# Tuning an antibody Fv against a bacterial transposase

The target is a bacterial transposase, possibly a single domain of it: MALIVYNRENSRPQEVTYKGKRTINLDSRGTVYLSKTMSIELGILGGGRVNFAHDDETGDWYICRADNSEGFIVWKDKRCARFSAGFIVQRLMRQAKVERKSVQFMMARMPVEIGGVAYYKILLSNPILR

The starting Fv, numbered sequentially along each chain, is: VH: QVQLVQSGAEVKKPGASVKVSCKAFGYTFTDYFMHWVRQAPGQGLEWVGWINLKNGLTKYAQKFQGRVTMTRDTSISTAYMELSRLRSDDTAVYYCARQNVFKIAGGLDVWGQGTMVTVSS VL: DIQMTQSPSSVSASVGDRVTIACRASQDIDDYFNWYQQRPGKAPQLLIYAASRLQSGVPSRFSGSGSGTDFTLTINSLQPEDFATYYCQQSIKSPVTFGGGTKLEIK

Here is the predicted structure of the unmutated complex.
């Protein structure tokens, strides 16, 4: 058990509320759901395209906006981004060792910018099973 | 053998332009971004910008915006940096350095030998 | 812009010593952070990427640690070829920024 010490500097309210969380949900049917906040940050709320990226040295996975015709097509929906990526979902769930029918992951708070493109890391180490 | 070979030293007058080349050997040129980093004598490293070698997209540090142009020729695996309206404080060694587009957490893993650009009246 | 602050600016040490160099980012950069070595008259060379991963060919006496804002390079059992200047660098966003450098000199 780790002891967490709170003081005036580290006990301030978070800048991001629950409804501002960045999450990705995967189900065994191959469907991906991005939270509203994540969808807005990627600029795909209401449609667009996305790519996944995999760093095979670190094992990290990322999602980014795709501005070409080769990205995964996001459904036109005002609530959140939703799309099908069955092969990717299977790989992500296998790597995170998730055997349930669905899983949620948090996304990194800050994207990394590579070549002018914002990549958001999927935090696979801490699956949220609901 | 993976390496980056840069063009030779240049001496220029204030107001002139310089174009430095960086030729890549031993790897797939378009799998990388090319960064340009300069170092004034006795000083630290200063980022100038990068170019996406596949599509030609560029990003420049604000202080160089409007004076620098980065290009490439993929048929000869060569990147270029041109700096215009030179002034004495542009005197520096200019390095090219590559970044693997597939290693998001990677660094600048191969550097050219550097090109000294001296700007003096 | 993300400011990278290195300390100390120089350090004197003897062969065989253990040396620690610090770098602080002005904001959280996760582990998108690299260390470079520059020997006199030479181009910089990548030592450590992703805060703690050794670049191929770098001796194991070099190690990096940290995440977020505070990072450390450690050189165990200093060798003659390690006398050089060391630079940290963030790679999370443009503009790419480097620390001011730490010169490691022979005592």
């Amino acid at each position: 058990m780790a002891l967490i010490v709170y003081n005036r500097e580290n006990s301030r309210p978070q800048e991001v509320t629950y409804k501002g969380k960045r999450t990705i949900n995967l189900d065994s049917r191959g469907t991906v759901y991005l939270s509203k906040t994540m969808s807005i940050e990627l600029g795909i709320l209401g449609g667009g395209r996305v790519n996944f990226a995999h760093d095979d040295e670190t094992g990290d996975w990322y999602i980014c906006r795709a501005d070409n015709s080769e990205g995964f097509i996001v459904w036109k929906d005002k609530r959140c981004a939703r799309f099908s990526a069955g092969f990717i979902v299977q790989r992500l769930m296998r790597q995170a060792k998730v055997e349930r029918k669905s899983v949620q992951f948090m996304m990194a708070r800050m994207p990394v910018e590579i070549g002018g493109v914002a990549y958001y890391k999927i935090l696979l180490s801490n699956p949220i099973l609901r | 053998q993976v390496q980056l070979v840069q063009s030779g030293a240049e001496v220029k007058k204030p107001g002139a332009s310089v174009k430095v080349s960086c030729k890549a050997f031993g790897y797939t040129f378009t799998d990388y971004f090319m960064h340009w980093v300069r170092q004034a004598p006795g000083q630290g490293l200063e980022w100038v910008g990068w170019i996406n070698l596949k599509n030609g997209l560029t990003k420049y540090a604000q202080k160089f915006q409007g004076r620098v142009t980065m290009t490439r020729d993929t048929s000869i695996s060569t990147a270029y940096m041109e700096l215009s309206r030179l002034r004495s404080d542009d005197t520096a060694v200019y390095y090219c350095a590559r970044q693997n587009v597939f290693k998001i957490a990677g660094g600048l893993d191969v550097w050219g030998q550097g090109t000294m650009v001296t700007v003096s009246s | 812009d993300i400011q990278m602050t290195q300390s100390p600016s120089s350090v004197s040490a003897s062969v065989g010593d253990r040396v620690t160099i610090a770098c602080r980012a002005s904001q959280d950069i996760d582990d998108y952070f690299n260390w470079y070595q520059q020997r006199p008259g030479k181009a910089p060379q990548l030592l450590i990427y992703a805060a703690s991963r050794l670049q191929s060919g770098v001796p194991s006496r070099f190690s990096g640690s940290g995440s977020g804002t505070d990072f450390t390079l450690t050189i165990n059992s200093l060798q003659p070829e390690d006398f050089a200047t060391y630079y940290c660098q963030q790679s999370i966003k443009s503009p790419v920024t480097f620390g001011g450098g730490t010169k490691l000199e022979i005592k």

All structures and binding effects here are computed, and none has been tested by experiment.

## The CDR3 loops

If we put leucine in place of light Ile92 and glutamate in place of light Ser94, does the binder hold on any differently?

Result: Yes, its predicted hold is far weaker. In the starting design, our first reference, light Ile92 rests against target Met110 and Val112, and both CDR-L3 residues hydrogen-bond to target Glu113. The mutant has no reliable modeled pose, so contacts cannot show which change is responsible.

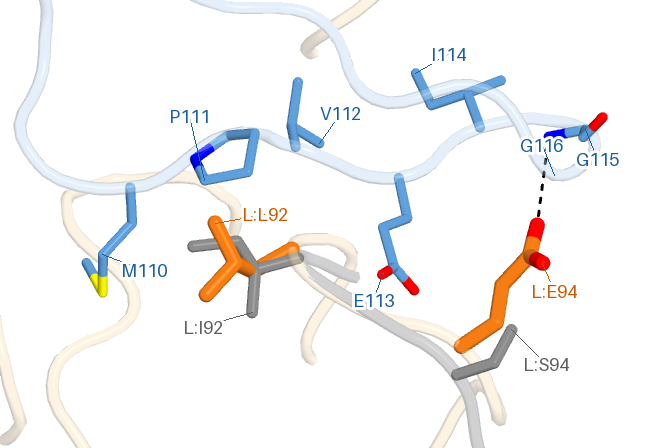
Leucine at light 92 and glutamate at light 94 beside target Met110 through Gly116, with old side chains gray, new ones orange and target residues blue. Throughout, dashed lines are the polar contacts of just the one model drawn; the discussion ignores those that don't recur across predictions.

With lysine in place of heavy Phe102, is binding tighter, looser or the same?

Result: Tighter, by prediction, and this mutant becomes the reference. The CDR-H3 phenylalanine only grazes target His54 and Asp55, and lysine grazes just His54. These contacts don't explain the gain, though a positive charge may suit this acidic stretch of the target.

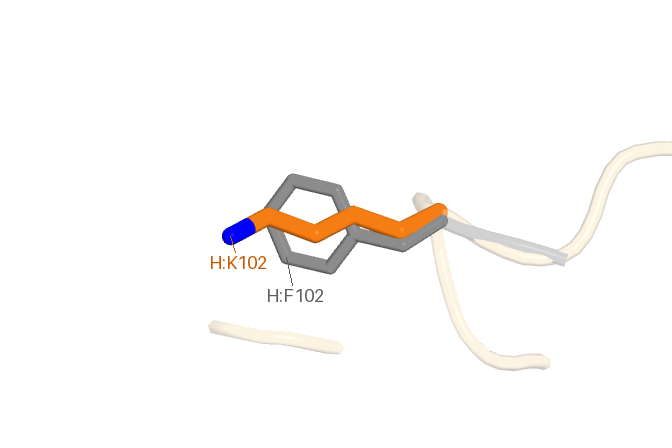
Lysine in place of heavy Phe102, with no target residue near enough to draw.

What is the impact of glycine in place of heavy Lys103 and serine in place of heavy Ala105?

Result: Negative, the prediction says. Serine hydrogen-bonds to target Asp55, which alanine hardly reaches, but glycine gives up lysine's salt bridge to target Glu57. Having no side chain there, or a floppier CDR-H3, may outweigh the new bonding.

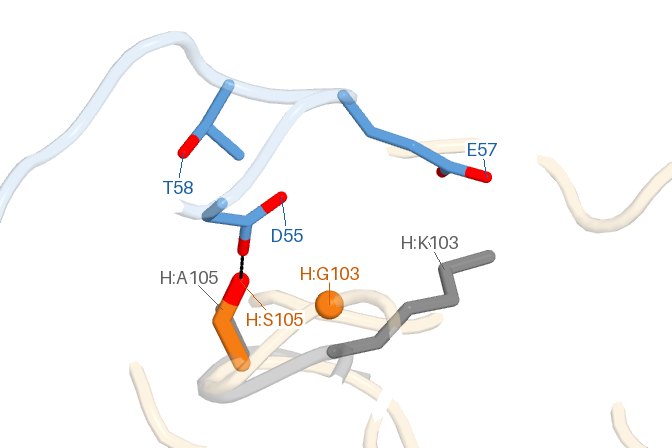
Glycine at heavy 103 and serine at heavy 105, near target Asp55, Glu57 and Thr58.

Does serine in place of heavy Lys103, with leucine in place of light Ile92, strengthen, weaken or preserve binding?

Result: It preserves binding, by this estimate, and the reference stays. A hydrogen bond replaces the salt bridge to target Glu57, while leucine keeps isoleucine's contacts with target Val112 and Glu113. Elsewhere, light Tyr49 loses its bond to target Glu57, the heavy Ala105 backbone bonds to target Asp55, and light Asp28 meets target Met110. Gains and losses may cancel.

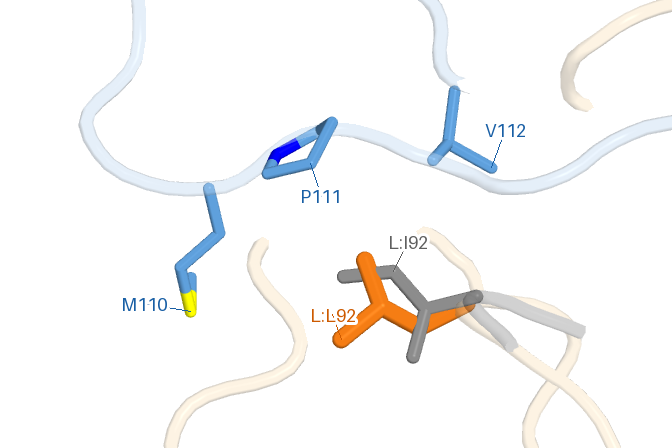
Leucine in place of light Ile92, beside target Met110, Pro111 and Val112.

## The CDR1 loops and the light framework

Is it worth putting threonine in place of light Asp31 and histidine in place of light Tyr49?

Result: Probably, yes. A gain in binding is predicted, and both changes join the reference. In CDR-L1, threonine drops aspartate's faint contact with target Lys121. In the framework, histidine lies against target Glu57 and hydrogen-bonds to it, just as tyrosine does. The contacts offer no clear explanation, and neither change can take the credit alone.

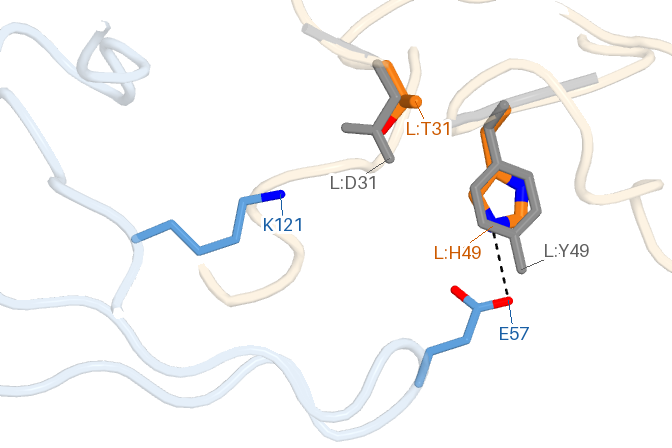
Threonine at light 31 and histidine at light 49, with target Glu57 and Lys121.

Does lysine in place of heavy Phe33 alter the binder's hold?

Result: Yes, predicted binding falls sharply. This CDR-H1 phenylalanine covers target Ile114 and Gly115, whereas the mutant cannot be placed with confidence. A charged side chain is probably a poor match for that nonpolar patch.

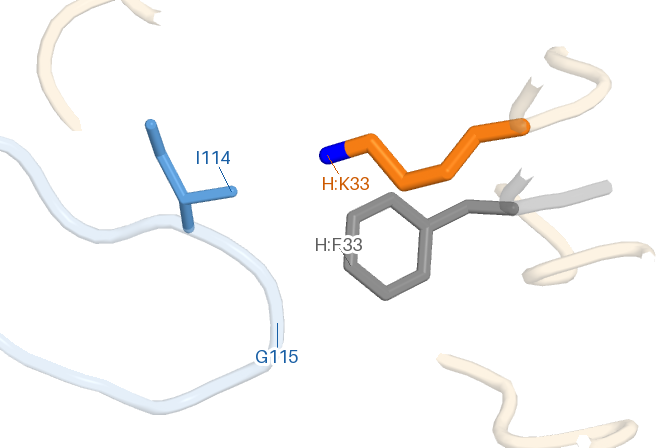
Lysine in place of heavy Phe33, beside target Ile114 and Gly115.

## Around the target strand from Val112 to Ile114

What is the verdict on threonine in place of light Ser94: tighter, looser or the same?

Result: About the same in the model, so serine stays. Threonine keeps the hydrogen bonding to target Glu113 and adds some packing, while heavy Lys59 gains a salt bridge to that glutamate. The extra contacts bring no evident benefit.

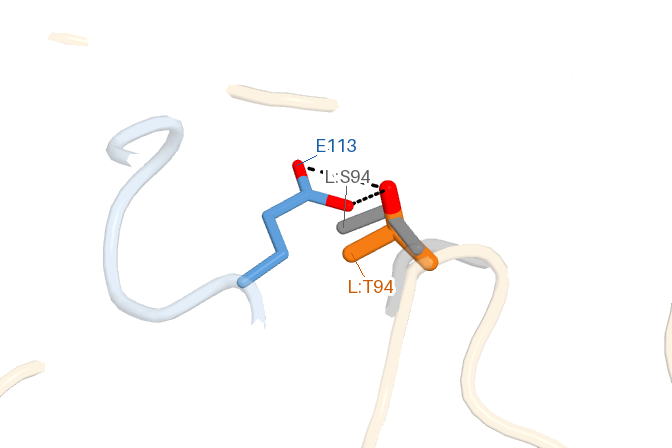
Threonine in place of light Ser94, beside target Glu113.

How does leucine in place of heavy Ile104 affect binding?

Result: Negatively, by prediction. Both side chains nestle among target Tyr62, Val112, Ile114 and Tyr119, so the partners alone don't explain the loss. Isoleucine branches closer to the backbone, and that shape may fit this hydrophobic cluster more snugly.

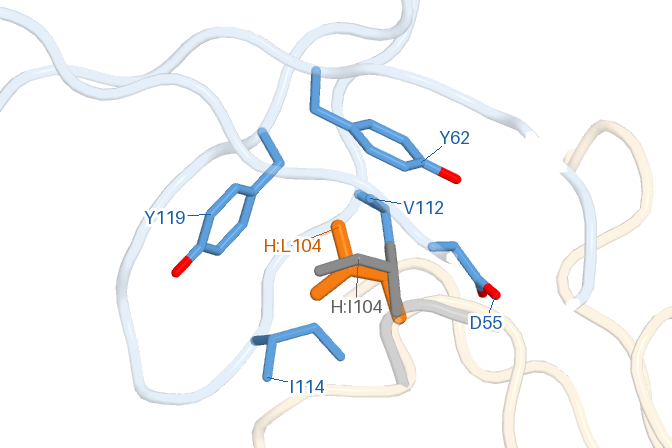
Leucine in place of heavy Ile104, among target Tyr62, Val112, Ile114 and Tyr119.

Would tyrosine in place of heavy Phe33, with asparagine in place of light Arg53, strengthen, weaken or preserve binding?

Result: Weaken it, by this estimate. Tyrosine still covers target Ile114 and Gly115, but in CDR-L2 the shorter asparagine loses arginine's packing against target Glu57 and Thr58. That loss is a plausible cause, although the added hydroxyl at heavy 33 could also matter.

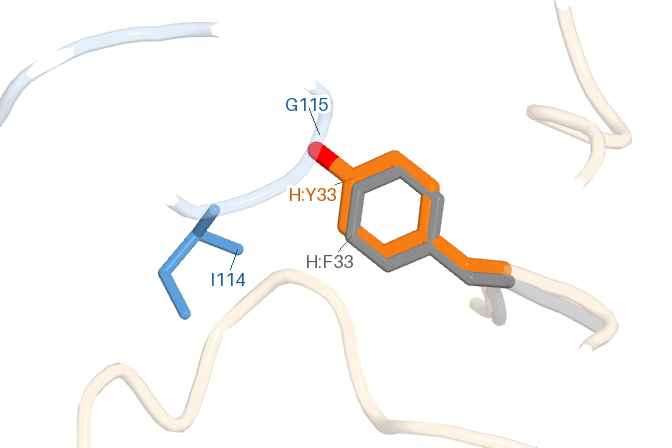
Tyrosine in place of heavy Phe33, beside target Ile114 and Gly115.

Is leucine in place of heavy Val101, with valine in place of light Ile92, worth having?

Result: Probably not; binding is predicted to fall. In CDR-H3, leucine loses a glancing contact with target Ile114. At light 92, valine keeps the packing on target Val112 and the backbone bond to target Glu113, but offers less nonpolar surface. Either change could spoil the fit.

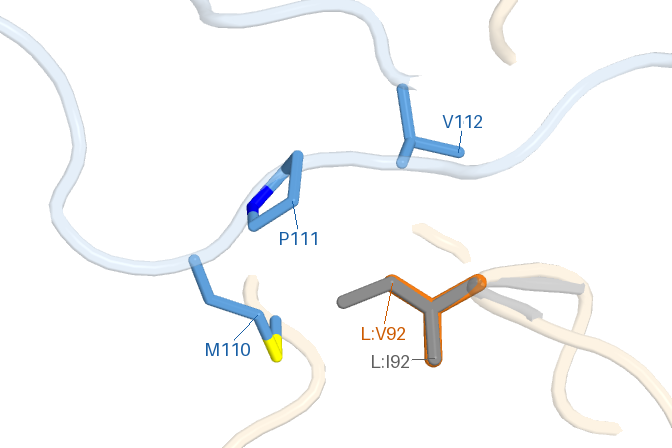
Valine in place of light Ile92, beside target Met110, Pro111 and Val112.

With isoleucine in place of heavy Gln99 and tyrosine in place of light Asp30, does the binder grip differently?

Result: Yes, it is expected to lose some grip. Light Asp30 in CDR-L1 forms a salt bridge with target Lys121, which tyrosine trades for packing on target Met110. In CDR-H3, isoleucine loses glutamine's marginal contact with target Ile114. The missing charge pair seems the likelier cause, but it is not tested separately.

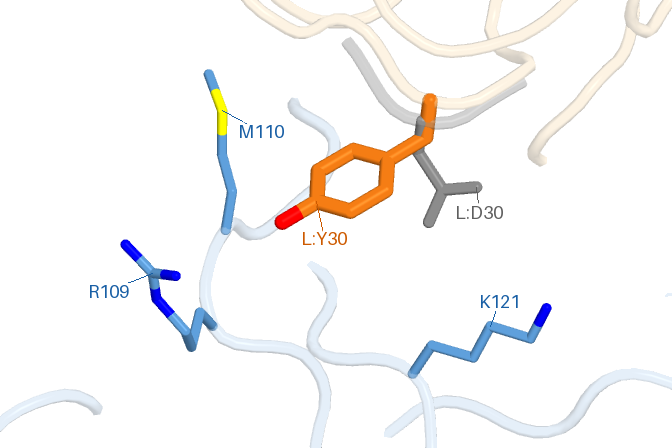
Tyrosine in place of light Asp30, near target Arg109, Met110 and Lys121.

Is binding tighter, looser or the same with tryptophan in place of heavy Ile104 and tyrosine in place of light Ile92?

Result: Far looser, as computed. In the reference, both isoleucines press on target Val112, with heavy Ile104 also filling the surrounding hydrophobic cluster. The mutant yields no trustworthy pose. Large rings may crowd these sites, though either change could be to blame.

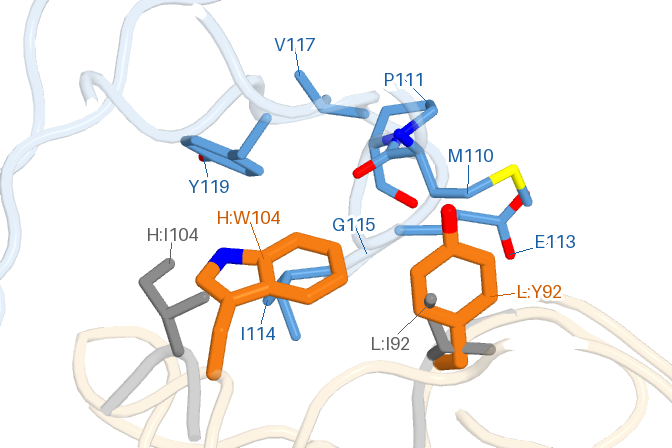
Tryptophan at heavy 104 and tyrosine at light 92, laid onto the reference pose near target Met110, Glu113, Ile114 and Tyr119.

What effect does isoleucine in place of heavy Val101 have, alongside threonine in place of light Ser94?

Result: A negligible one is predicted, and neither change is kept. Isoleucine skims target Ile114 much as valine does. Threonine again adds packing to the hydrogen bonding with target Glu113, and the salt bridge from heavy Lys59 reappears.

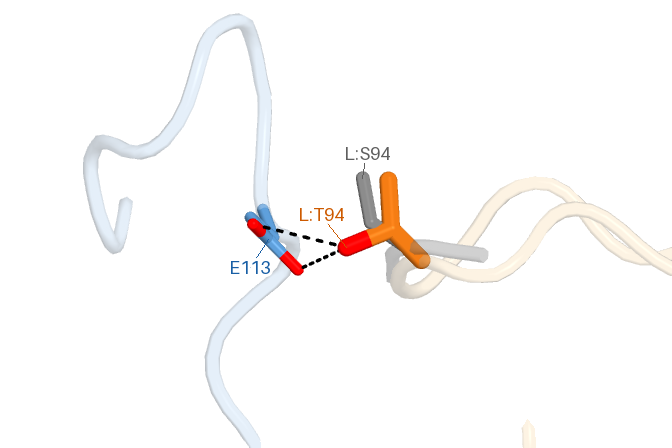
Threonine in place of light Ser94, next to target Glu113.

Does lysine in place of light Ile92 strengthen, weaken or preserve binding?

Result: It weakens the modeled binding. Lysine keeps the backbone bond to target Glu113 and the packing on target Val112, and even reaches target Met110, so lost contacts are not the explanation. Holding a flexible, charged side chain against nonpolar residues may be costly.

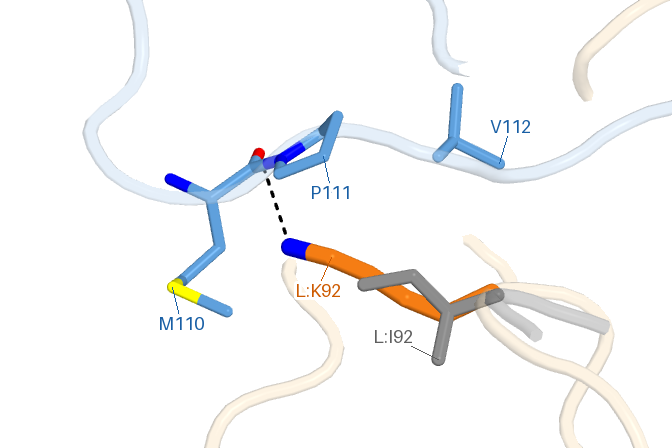
Lysine in place of light Ile92, beside target Met110, Pro111 and Val112.

## CDR-H1 and the target loop at Gly115

Is valine in place of heavy Phe33 worthwhile?

Result: Probably, yes. Binding is predicted to improve, and this mutant becomes the reference. Valine only brushes target Ile114 and Gly115, where phenylalanine packs against them. However, heavy Asn52 now hydrogen-bonds to the backbone of target Gly115, and heavy Val101 settles onto target Ile114. A smaller, still nonpolar side chain may let these neighbors move closer.

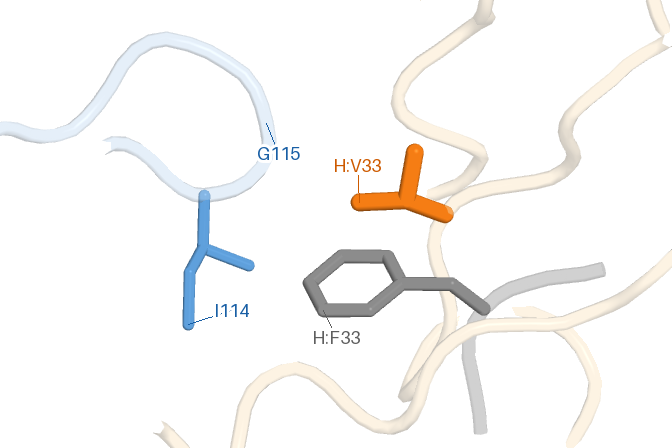
Valine in place of heavy Phe33, beside target Ile114 and Gly115.

## CDR-L3 and target Glu113

If we put asparagine in place of light Ser94, does the hold differ?

Result: Not really; predicted binding is much as before, and serine stays. In the current reference, serine makes only slight contact with target Glu113. Asparagine bonds to it through both backbone and side chain, but those bonds may merely replace ones made with water.

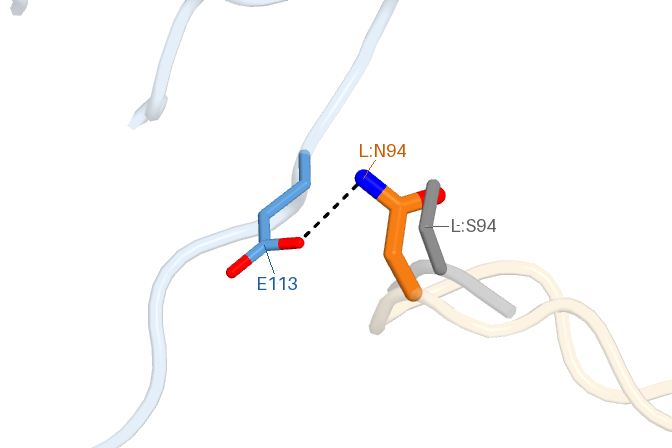
Asparagine in place of light Ser94, beside target Glu113.

And with aspartate in place of light Ser94, is binding tighter, looser or the same?

Result: About the same, by prediction, so the reference stands. Aspartate turns serine's faint contact into a backbone hydrogen bond with target Glu113, while bringing like charges together. The effects may offset each other.

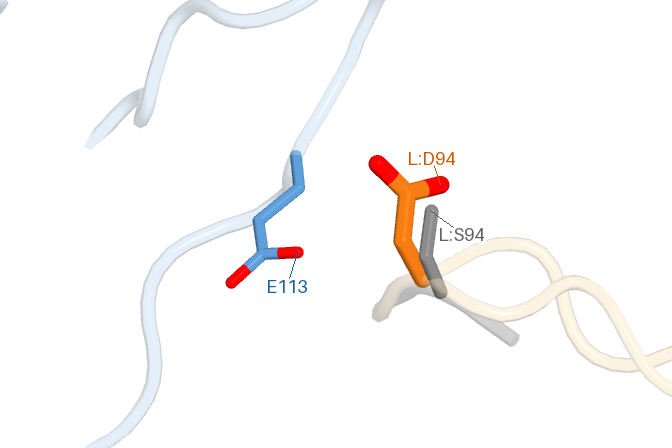
Aspartate in place of light Ser94, beside target Glu113.

## The whole interface

The best design carries valine at heavy 33, lysine at heavy 102, threonine at light 31 and histidine at light 49. It is predicted to bind far better than the start.

Its sequence is: VH: QVQLVQSGAEVKKPGASVKVSCKAFGYTFTDYVMHWVRQAPGQGLEWVGWINLKNGLTKYAQKFQGRVTMTRDTSISTAYMELSRLRSDDTAVYYCARQNVKKIAGGLDVWGQGTMVTVSS VL: DIQMTQSPSSVSASVGDRVTIACRASQDIDTYFNWYQQRPGKAPQLLIHAASRLQSGVPSRFSGSGSGTDFTLTINSLQPEDFATYYCQQSIKSPVTFGGGTKLEIK

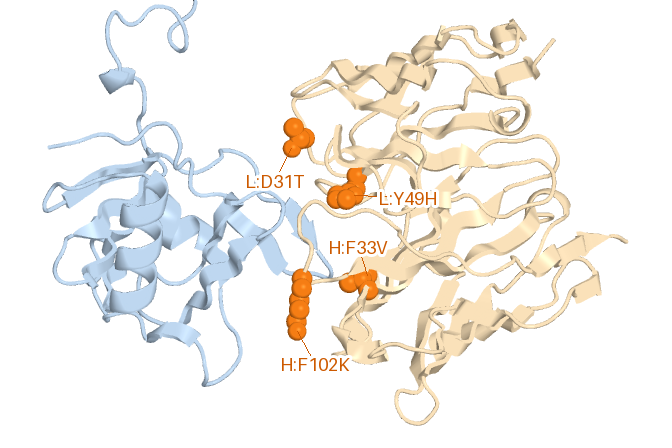
The final complex, with the target pale blue, the binder pale orange and side chains that differ from the start as orange spheres.

The predictions favor a closely fitted hydrophobic center. Isoleucine suits heavy 104, among target Tyr62, Val112, Ile114 and Tyr119. It also suits light 92, which packs on target Val112 and pairs its backbone with target Glu113, though leucine is tolerated there in one combination. At heavy 33, small nonpolar valine does best, with heavy Trp50, Asn52 and Val101 engaging target Ile114 through Gly116.

Around that center, the favored design has polar partners: light Asp30 for target Lys121, light Tyr32 for target Tyr62, and light His49 and Arg53 for target Glu57. Light 94 accepts serine, threonine, asparagine or aspartate about equally.

The predictions argue against lysine at heavy 33 or light 92, and against leucine at heavy 104. Paired changes warn, less specifically, against large rings at heavy 104 and light 92, glutamate at light 94, glycine at heavy 103, and giving up light Asp30 or Arg53. On this target, modeled binding seems to reward side chains that fit more than it rewards added contacts.